Exposed backbone and charged side chains are costly to bury, because a binder must replace the hydrogen bonds they made with water. This site mixed both with small hydrophobic patches, mostly on strands and loops. The target was a LytTR family transcriptional regulator DNA-binding domain-containing protein from Eubacteriales, and the binder was an antibody Fv. All structures and binding effects here were model predictions, and experiments might show otherwise.

Target sequence: MVENNVESVRENDRYLEAIINRKKRTIPIASIEYVESRGRKIVLHLGCGEMTFYSKISEIEEKLVNNGFVRVHQSFMVRMADISKISRTAIKCGKIEVPVSRRYYGELRKILE

Starting binder: VH: QVQLVQSGAEVKKPGSSVKVSCKASGYDFTSNSLHWVRQAPGQGLEWMGWIRPRFGTPQYNEKFKGRVTITADKSTSTAYMELSSLRSEDTAVYYCARVTDMTIYWGQGTTVTVSS VL: DIQMTQSPSSLSASVGDRVTITCKASQNNYGLVAWYQQKPGKAPKSLISSFGDLQSGVPSRFSGSGSGTDFTLTISSLQPEDFATYFCQQSYGRTLTFGQGTKVEIK

Here is the predicted structure of the unmutated complex.
């Protein structure tokens, strides 16, 4: 019998640090559904809520790639476990659909087979 | 100045529909989710649903599924909530609400009274 | 969906009293609970953000705390302008949910 509950809890406690409203905040990575970049800002989508801060998606990618996220577009990262459908132009994740760029499509196909 | 300005009060008969507007200003309308929350007299707050104006796809509280339609018009920075097949228990103040950094910023409310 | 159960539903208190209002989440919401004050005929007003920060113009007698799934709003010394209804809110997950509200009345 695999004893998963202690390890799962510790994985869910990993955090992303960001400056929001001039203070350093910690955001549990488990609470993030998908990531969007808009100009100089990152938007973390946490279900029906979101958090916004200045950063580059490449910096967020460095922190999230080993936490179940995959880059799907120059402006989007999604949680792999939530992906239900992929096409050449879009990916369906839970209740949303985000664009997929050509650069990322090939690797996404491999990950999802 | 961030503002959410809602349309005026309405008196409706049972069985009809109401469409409430919420005009946003002072921020990028597509940057945040926009929610509809109602409050019956003397009661608590009841979440009805939300939309991301950037994507145009709404999500609804199952209680209202089939009767509520939430839309957004990016060109006018205006969200709409339409509730059909009105009943007397739909009498309430209806709020639009901007959610940013997990905190709600409320419109002024729109009173809808359903009476025969 | 995460349910928020707020207690008490009402309380009577005197100016100067310490008031404590609690909300319990039905499951882990990662501590992301905000608090609002509502006076009759008005839209709710944000008191404490989901990050636990006092909102602009809110007196320091208001504070929020939480552990696990239990969250508390405290008014350290109740003032006449604090007689209102208070409620918690969380937005983690698919729904935006609220506590049922606590009416604070003058004794």
């Amino acid at each position: 019998m695999v004893e998963n509950n202690v390890e799962s809890v510790r994985e869910n406690d990993r955090y992303l640090e960001a400056i929001i409203n001039r203070k350093k905040r910690t955001i549990p990575i488990a609470s993030i559904e998908y990531v969007e970049s808009r100009g100089r800002k990152i938007v973390l989508h946490l279900g029906c809520g979101e958090m916004t801060f200045y950063s580059k998606i490449s910096e967020i990618e460095e922190k999230l790639v080993n936490n179940g996220f995959v880059r799907v577009h120059q402006s989007f990262m999604v949680r792999m476990a939530d992906i239900s459908k992929i096409s050449r132009t879009a990916i369906k994740c839970g209740k949303i659909e985000v664009p997929v760029s050509r650069r990322y499509y090939g690797e996404l196909r491999k990950i999802l087979e | 100045q961030v503002q959410l300005v809602q349309s005026g009060a309405e008196v409706k008969k049972p069985g009809s529909s109401v469409k409430v507007s919420c005009k946003a200003s002072g921020y990028d309308f597509t940057s945040n989710s926009l929610h509809w929350v109602r409050q019956a007299p003397g009661q608590g707050l009841e979440w009805m649903g939300w939309i991301r104006p950037r994507f145009g796809t709404p999500q609804y509280n199952e209680k209202f599924k089939g009767r509520v339609t939430i839309t957004a018009d990016k060109s006018t920075s205006t969200a709409y909530m339409e509730l059909s097949s009105l009943r007397s228990e739909d009498t309430a103040v209806y709020y639009c609400a901007r959610v940013t950094d997990m905190t709600i910023y409320w419109g002024q409310g729109t009173t809808v009274t359903v009476s025969s | 969906d995460i349910q928020m159960t707020q207690s008490p539903s009402s309380l009577s208190a005197s100016v100067g009293d310490r008031v404590t209002i609690t909300c319990k989440a039905s499951q882990n919401n990662y501590g992301l609970v905000a608090w609002y004050q509502q006076k009759p005929g008005k839209a709710p007003k944000s008191l404490i953000s989901s990050f636990g920060d006092l909102q602009s113009g809110v007196p320091s007698r208001f504070s929020g705390s939480g552990s696990g799934t239990d969250f508390t709003l405290t008014i350290s010394s109740l003032q006449p302008e604090d007689f209102a209804t208070y409620f918690c809110q969380q937005s983690y997950g698919r729904t935006l949910t609220f506590g049922q509200g606590t009416k604070v009345e003058i004794k």

Numbering runs sequentially along each chain. Binder residues are marked VH or VL, and unmarked residues belong to the target. At the start, the heavy-chain loops and CDR-L3 surrounded the target's loop from Leu46 to Gly49, while CDR-L2 faced Lys23 and Arg25.

## Variant 1: VH 99

The first mutation put tyrosine in place of VH Val99, a CDR-H3 residue that grazed the target's Cys48, Gly49 and Glu50. Given this mutation, the variant was expected to fall far short of the running best, then the starting design, in binding. No reliable pose emerged. A rigid aromatic ring probably could not fit so close to the target loop.

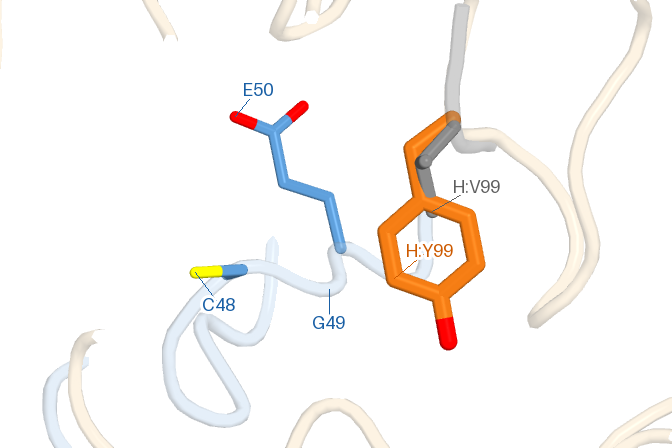
Tyrosine (orange) in place of VH Val99 (gray), with the target's Cys48, Gly49 and Glu50 (blue). Each close-up shows one of several predicted models, with close polar atoms joined by dashes; the description keeps to bonds found in a majority of the models.

## Variant 2: VL 93

Arginine went in place of VL Gly93, whose backbone in CDR-L3 hydrogen-bonded to that of Cys48. Following this mutation, the modelled complex was much less stable and had no dependable geometry. Glycine allows close approach and unusual backbone angles, and arginine may have denied either.

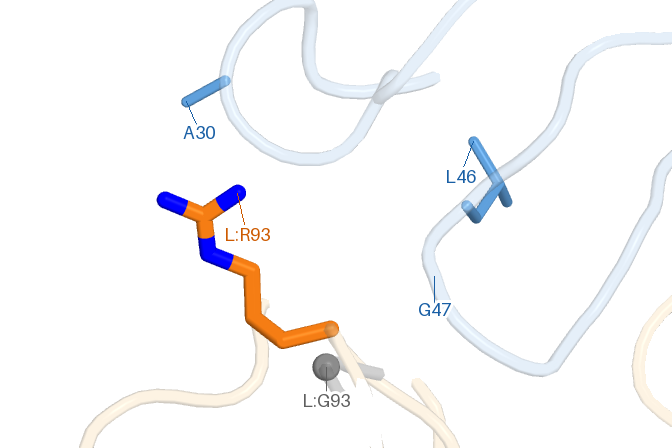
Arginine in place of VL Gly93, with the target's Ala30, Leu46 and Gly47.

## Variant 3: VH 99 and VL 30

This variant had glutamate in place of VH Val99, beside the target loop, and arginine in place of VL Tyr30, which lay against Pro28 and Ser31 from CDR-L1. The binder bearing both was predicted to engage the target less tightly than the running best.

The glutamate reached Gly49 and hydrogen-bonded to the backbone of Glu50, but sat near that residue's negative charge. The arginine kept only Pro28, and VL Leu32 and VL Phe51 lost some hydrophobic contact. Repulsion and poorer packing were both plausible causes.

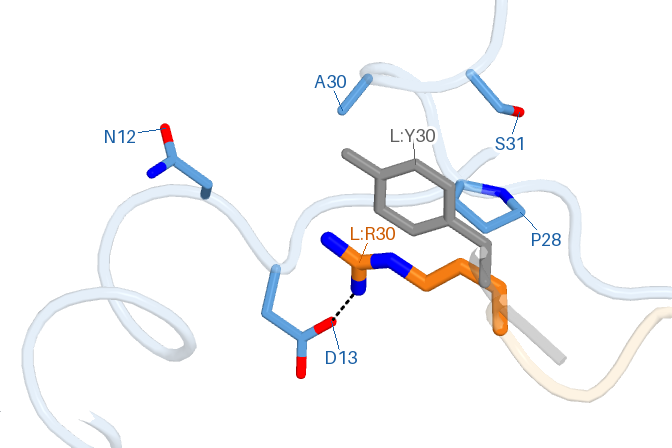
Arginine in place of VL Tyr30, with the target's Pro28, Ala30 and Ser31.

## Variant 4: VH 101

Consider serine in place of VH Asp101, which paired its backbone with that of Glu50 and also hydrogen-bonded to the backbone of Thr52. Relative to the running best, predicted affinity was sharply lowered, and the binder could not be placed with confidence. Serine can make the same backbone bonds, so the carboxylate probably mattered, either at the target or in shaping CDR-H3.

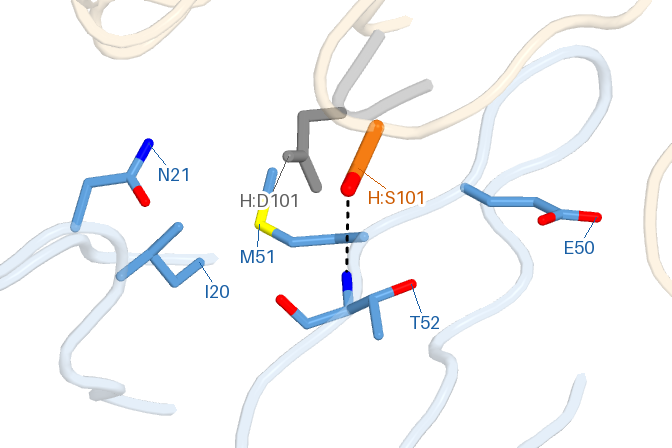
Serine in place of VH Asp101, with the target's Glu50, Met51 and Thr52.

## Variant 5: VH 30

Tyrosine was tried in place of VH Thr30, a CDR-H1 residue that only brushed Arg38. Predicted binding was about on par with the running best. The ring found no lasting partner, suggesting that it lay outside the interface.

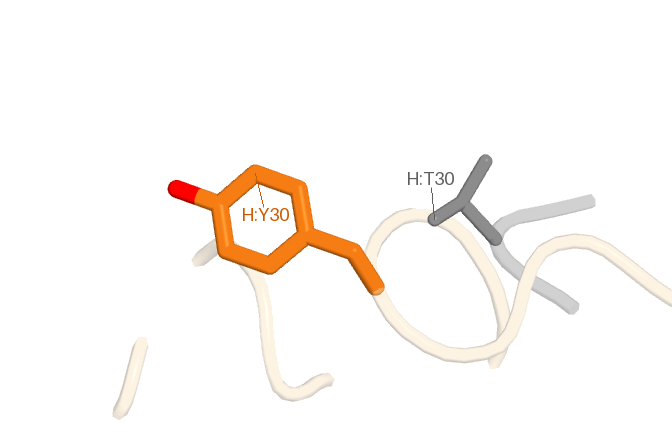
Tyrosine in place of VH Thr30, with no target residue near enough to draw.

## Variant 6: VH 100 and VL 30

Here tyrosine stood in place of VH Thr100, which skimmed Glu50, and valine in place of VL Tyr30, the partner of Pro28 and Ser31. Given these mutations, the variant was expected to fall short of the running best in binding. The new tyrosine merely grazed Glu50 and Thr52, and the valine hardly reached Pro28. Lost ring packing was a reasonable explanation, though neither mutation was tested alone.

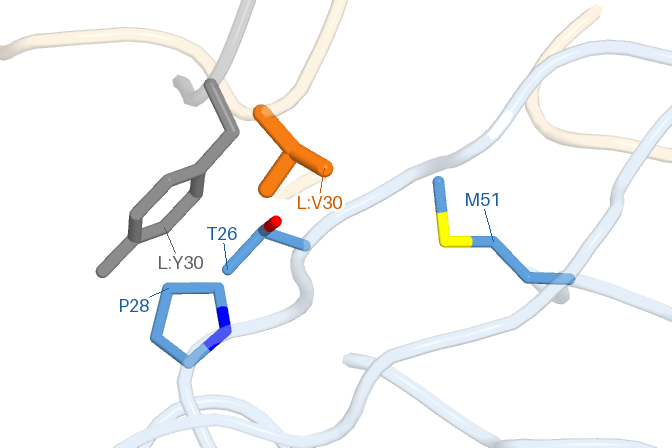
Valine in place of VL Tyr30, with the old binder laid onto the new pose near the target's Thr26, Pro28 and Met51.

## Variant 7: VL 53 and VL 93

Leucine in place of VL Asp53, which formed salt bridges from CDR-L2 to Lys23 and Arg25, was combined with glutamate in place of VL Gly93, the backbone partner of Cys48. Following these mutations, the computed complex was far less stable, with no trustworthy pose. Leucine cannot pair with a positive charge, but replacing this glycine had been enough to do similar damage before, so the aspartate's share was unknown.

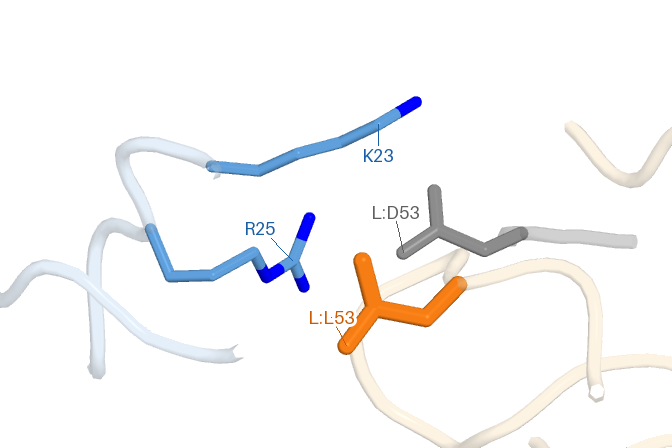
Leucine in place of VL Asp53, with the target's Lys23 and Arg25.

## Variant 8: VH 55

Valine was put in place of VH Phe55, a CDR-H2 residue resting on Phe76. The binder bearing it was predicted to engage the target more tightly, and it became the running best.

The valine made no persistent target contact. VH Arg54 now lay against Arg38, while VH His35 lost its hydrogen bond to the Cys48 backbone. These contacts did not explain the gain, but the aromatic pairing appeared dispensable.

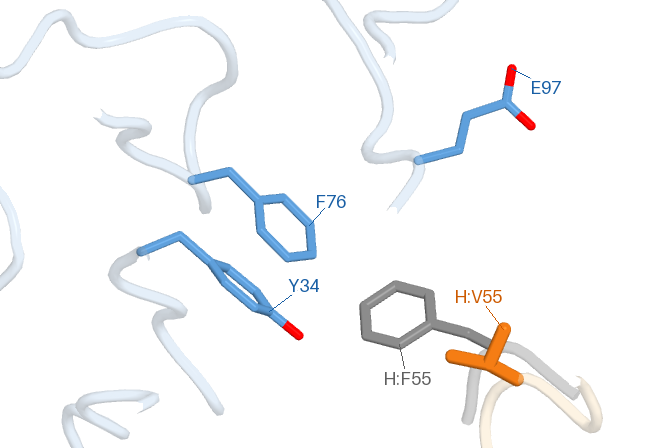
Valine in place of VH Phe55, with the target's Tyr34, Phe76 and Glu97.

## Variant 9: VH 99 and VL 96

Consider methionine in place of VH Val99, then just touching Glu50, together with valine in place of VL Leu96, just touching Cys48. Relative to the running best, predicted affinity was raised, and both mutations were carried forward.

The pose shifted. The methionine settled against Cys48 and Gly49, while the valine's contact stayed marginal. VH His35 regained its bond to Cys48, and salt bridges joined VH Arg52 to Glu50 and VH Asp101 to Arg25. VH Ser31 lost its hydrogen bond to Arg38, and VH Asn32 and Asp101 lost theirs to Glu50. Flexible, neutral methionine may have suited a space that tyrosine and glutamate did not, although the credit belonged to the pair.

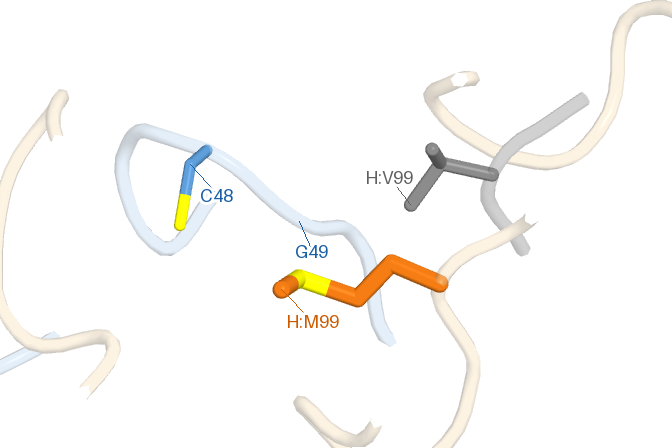
Methionine in place of VH Val99, with the target's Cys48 and Gly49.

## Variant 10: VH 54 and VL 51

This variant had serine in place of VH Arg54, which lay against the like-charged Arg38, and tyrosine in place of VL Phe51, which covered Arg25, Ile27 and Met51. It was predicted to bind far more loosely than the running best.

In a shifted pose, the serine scarcely met Arg38, and the tyrosine traded Ile27 for Ile20 while adding a backbone hydrogen bond to Arg25. VH Ser33 and Met99 lost their hold on Cys48, and VH Arg52 its bond to Tyr34. Removing a repulsion evidently did not offset this rearrangement, which either mutation could have caused.

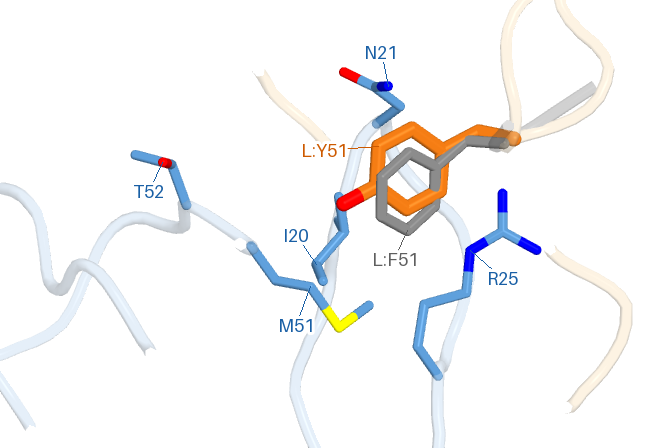
Tyrosine in place of VL Phe51, with the old binder laid onto the new pose near the target's Ile20, Arg25 and Met51.

## Variant 11: VH 33

Histidine went in place of VH Ser33, a CDR-H1 residue hydrogen-bonded to the Cys48 backbone. Given this mutation, the variant was expected to surpass the running best in binding, and it was kept.

The histidine bonded to the backbones of both Gly47 and Cys48 and lay across Cys48, Gly49 and Glu50. VH Arg52 gave up Gly47 and its salt bridge to Glu50, while VL Tyr92 gained contact with Ala30. Glycines leave a loop's backbone exposed, and an imidazole can cover such a surface while satisfying its polar groups, which probably explained the gain.

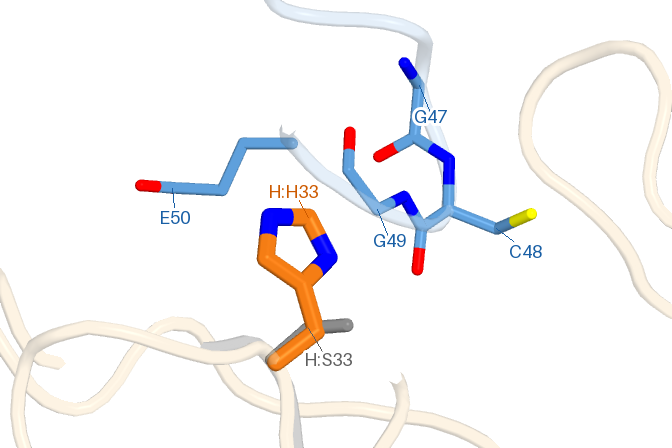
Histidine in place of VH Ser33, with the target's Gly47, Cys48, Gly49 and Glu50.

## Variant 12: VL 52

Asparagine was tried in place of VL Gly52, a CDR-L2 residue with no regular target contact. Following this mutation, the predicted complex was much less stable than the running best.

The asparagine grazed Asn21 and Lys23, and the pose moved. Despite new contacts elsewhere, VH His33 lost its packing against Cys48 and Gly49, and VH His35 its bond to Cys48. The glycine may have provided clearance or a loop shape on which distant contacts depended.

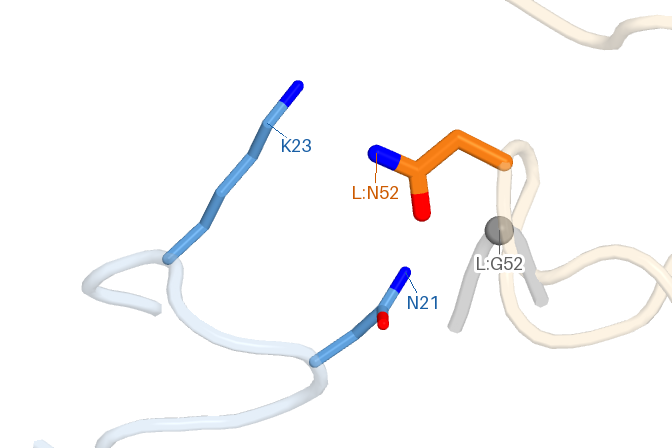
Asparagine in place of VL Gly52, with the old binder laid onto the new pose near the target's Asn21 and Lys23.

## Variant 13: VH 52

Lysine stood in place of VH Arg52, which hydrogen-bonded to Tyr34 from CDR-H2 and sat near the positive Arg38. The binder bearing it was predicted to engage the target about as tightly as the running best. Lysine kept the bond to Tyr34, so either long donor seemed adequate. Arginine was retained.

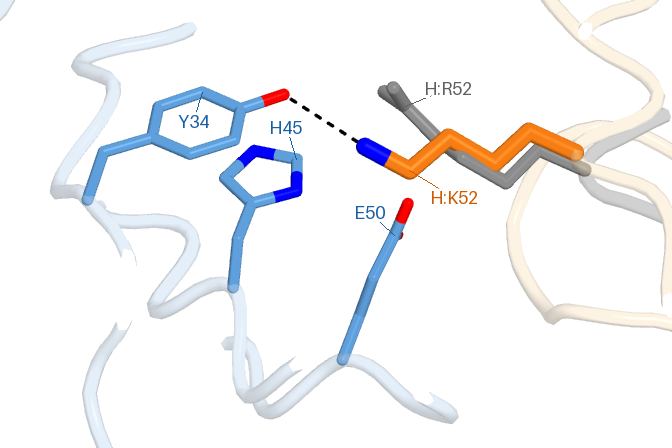
Lysine in place of VH Arg52, with the target's Tyr34, His45 and Glu50.

## Variant 14: VH 55 and VL 52

Consider tyrosine in place of VH Val55 and asparagine in place of VL Gly52, where neither old residue held a target contact. Relative to the running best, computed affinity was greatly lowered.

The tyrosine met Phe76, Glu97 and Val98, and the asparagine hydrogen-bonded to Asn21. However, the pose shifted, VH His33 lost its packing on the loop, and VH Asp101 came near the like-charged Glu50. The asparagine alone had caused a similar loss, so the tyrosine could not be blamed, but its contacts brought no rescue.

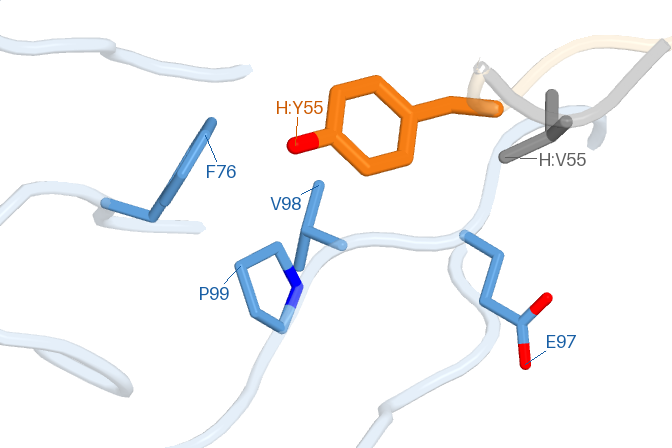
Tyrosine in place of VH Val55, with the old binder laid onto the new pose near the target's Phe76, Glu97 and Val98.

## Variant 15: VL 31

Glutamate was put in place of VL Gly31, a CDR-L1 residue without a consistent target partner. Modelled binding was roughly level with the running best, which stayed unchanged. The glutamate found no partner either and presumably remained in solvent.

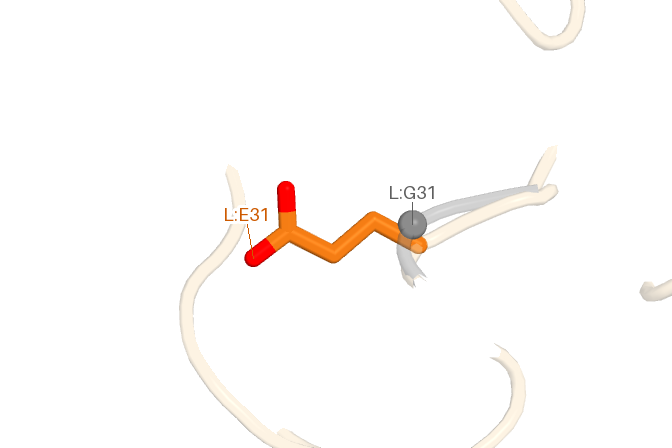
Glutamate in place of VL Gly31, with no target residue within drawing range.

## Variant 16: VH 100

Aspartate went in place of VH Thr100, which by then had no steady hold on the target. Given this mutation, the variant was expected to roughly equal the running best in binding, and it was not adopted. The aspartate also stayed clear of the target, and a restored salt bridge from VH Arg52 to Glu50 brought no evident benefit.

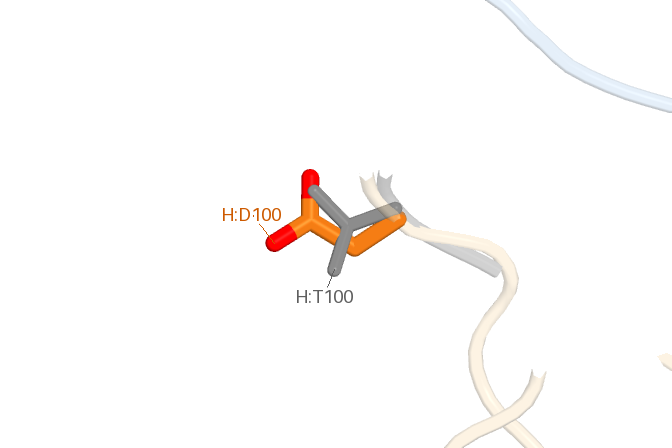
Aspartate in place of VH Thr100, with no target residue close enough to show.

## Variant 17: VL 30

Histidine was tried in place of VL Tyr30, then lying against Pro28 and Ala30. Following this mutation, the predicted complex was about equally stable, and tyrosine stayed. Histidine kept both contacts. Alongside the arginine and valine variants, this hinted that a flat ring suited the proline, although those variants carried other mutations.

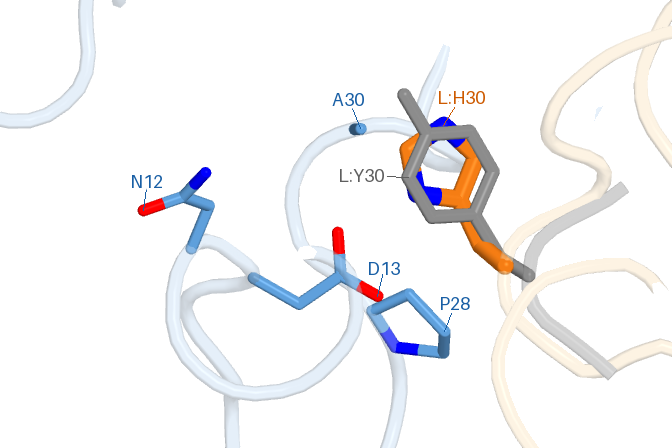
Histidine in place of VL Tyr30, with the target's Pro28 and Ala30.

## Variant 18: VL 51

Leucine stood in place of VL Phe51, the ring covering Arg25, Ile27 and Met51. The binder bearing it was predicted to engage the target less tightly than the running best.

Like the earlier tyrosine, leucine exchanged Ile27 for Ile20 and made a backbone hydrogen bond to Arg25. VH His33 gained bonds to Glu50, but VH Asp101 lost its salt bridge to Arg25 and VL Tyr92 its packing against Ala30. Phenylalanine's particular shape, more than hydrophobicity alone, probably suited this patch.

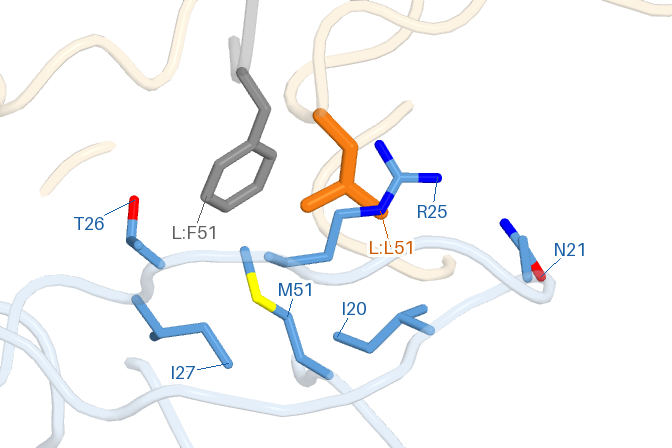
Leucine in place of VL Phe51, with the target's Ile20, Arg25, Ile27 and Met51.

## The resulting design

The overall best was variant 11, with histidine in place of VH Ser33, valine in place of VH Phe55, methionine in place of VH Val99 and valine in place of VL Leu96. It was predicted to bind far better than the start, with a confidently modelled interface.

Final binder: VH: QVQLVQSGAEVKKPGSSVKVSCKASGYDFTSNHLHWVRQAPGQGLEWMGWIRPRVGTPQYNEKFKGRVTITADKSTSTAYMELSSLRSEDTAVYYCARMTDMTIYWGQGTTVTVSS VL: DIQMTQSPSSLSASVGDRVTITCKASQNNYGLVAWYQQKPGKAPKSLISSFGDLQSGVPSRFSGSGSGTDFTLTISSLQPEDFATYFCQQSYGRTVTFGQGTKVEIK

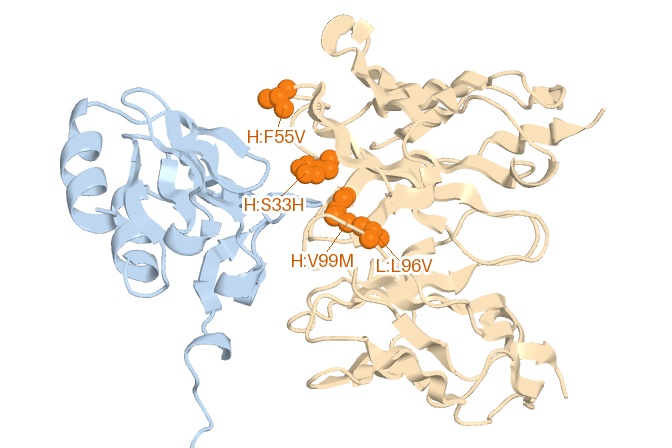
The final complex, with the target pale blue, the binder pale orange and the side chains that differ from the start as orange spheres.

## What the target wanted

Above all, the predictions favored a close fit around the target loop from Leu46 to Gly49. Histidines at VH 33 and 35 bonded to its backbone, as did VL Gly93, while VH Trp50, Met99 and Met102 and VL Val96 supplied nonpolar packing.

Around that center, they favored phenylalanine at VL 51 over Arg25, Ile27 and Met51, a ring at VL 30 against Pro28, and arginine or lysine at VH 52 for Tyr34. Aspartates at VH 101 and VL 53 met the basic patch of Lys23 and Arg25. VL Tyr92 against Ala30 and Ser31, and VL Arg94 paired with Glu33, completed the rim, though neither was varied.

The changes to avoid, by these predictions, were replacing the glycines at VL 52 and 93, putting an aromatic ring at VH 99, removing the carboxylate at VH 101 and putting leucine at VL 51. Valine was preferred to phenylalanine at VH 55, while the single mutations at VH 30, VH 100 and VL 31 made little difference. New contacts at the edge did not compensate when the grip on the central loop slipped.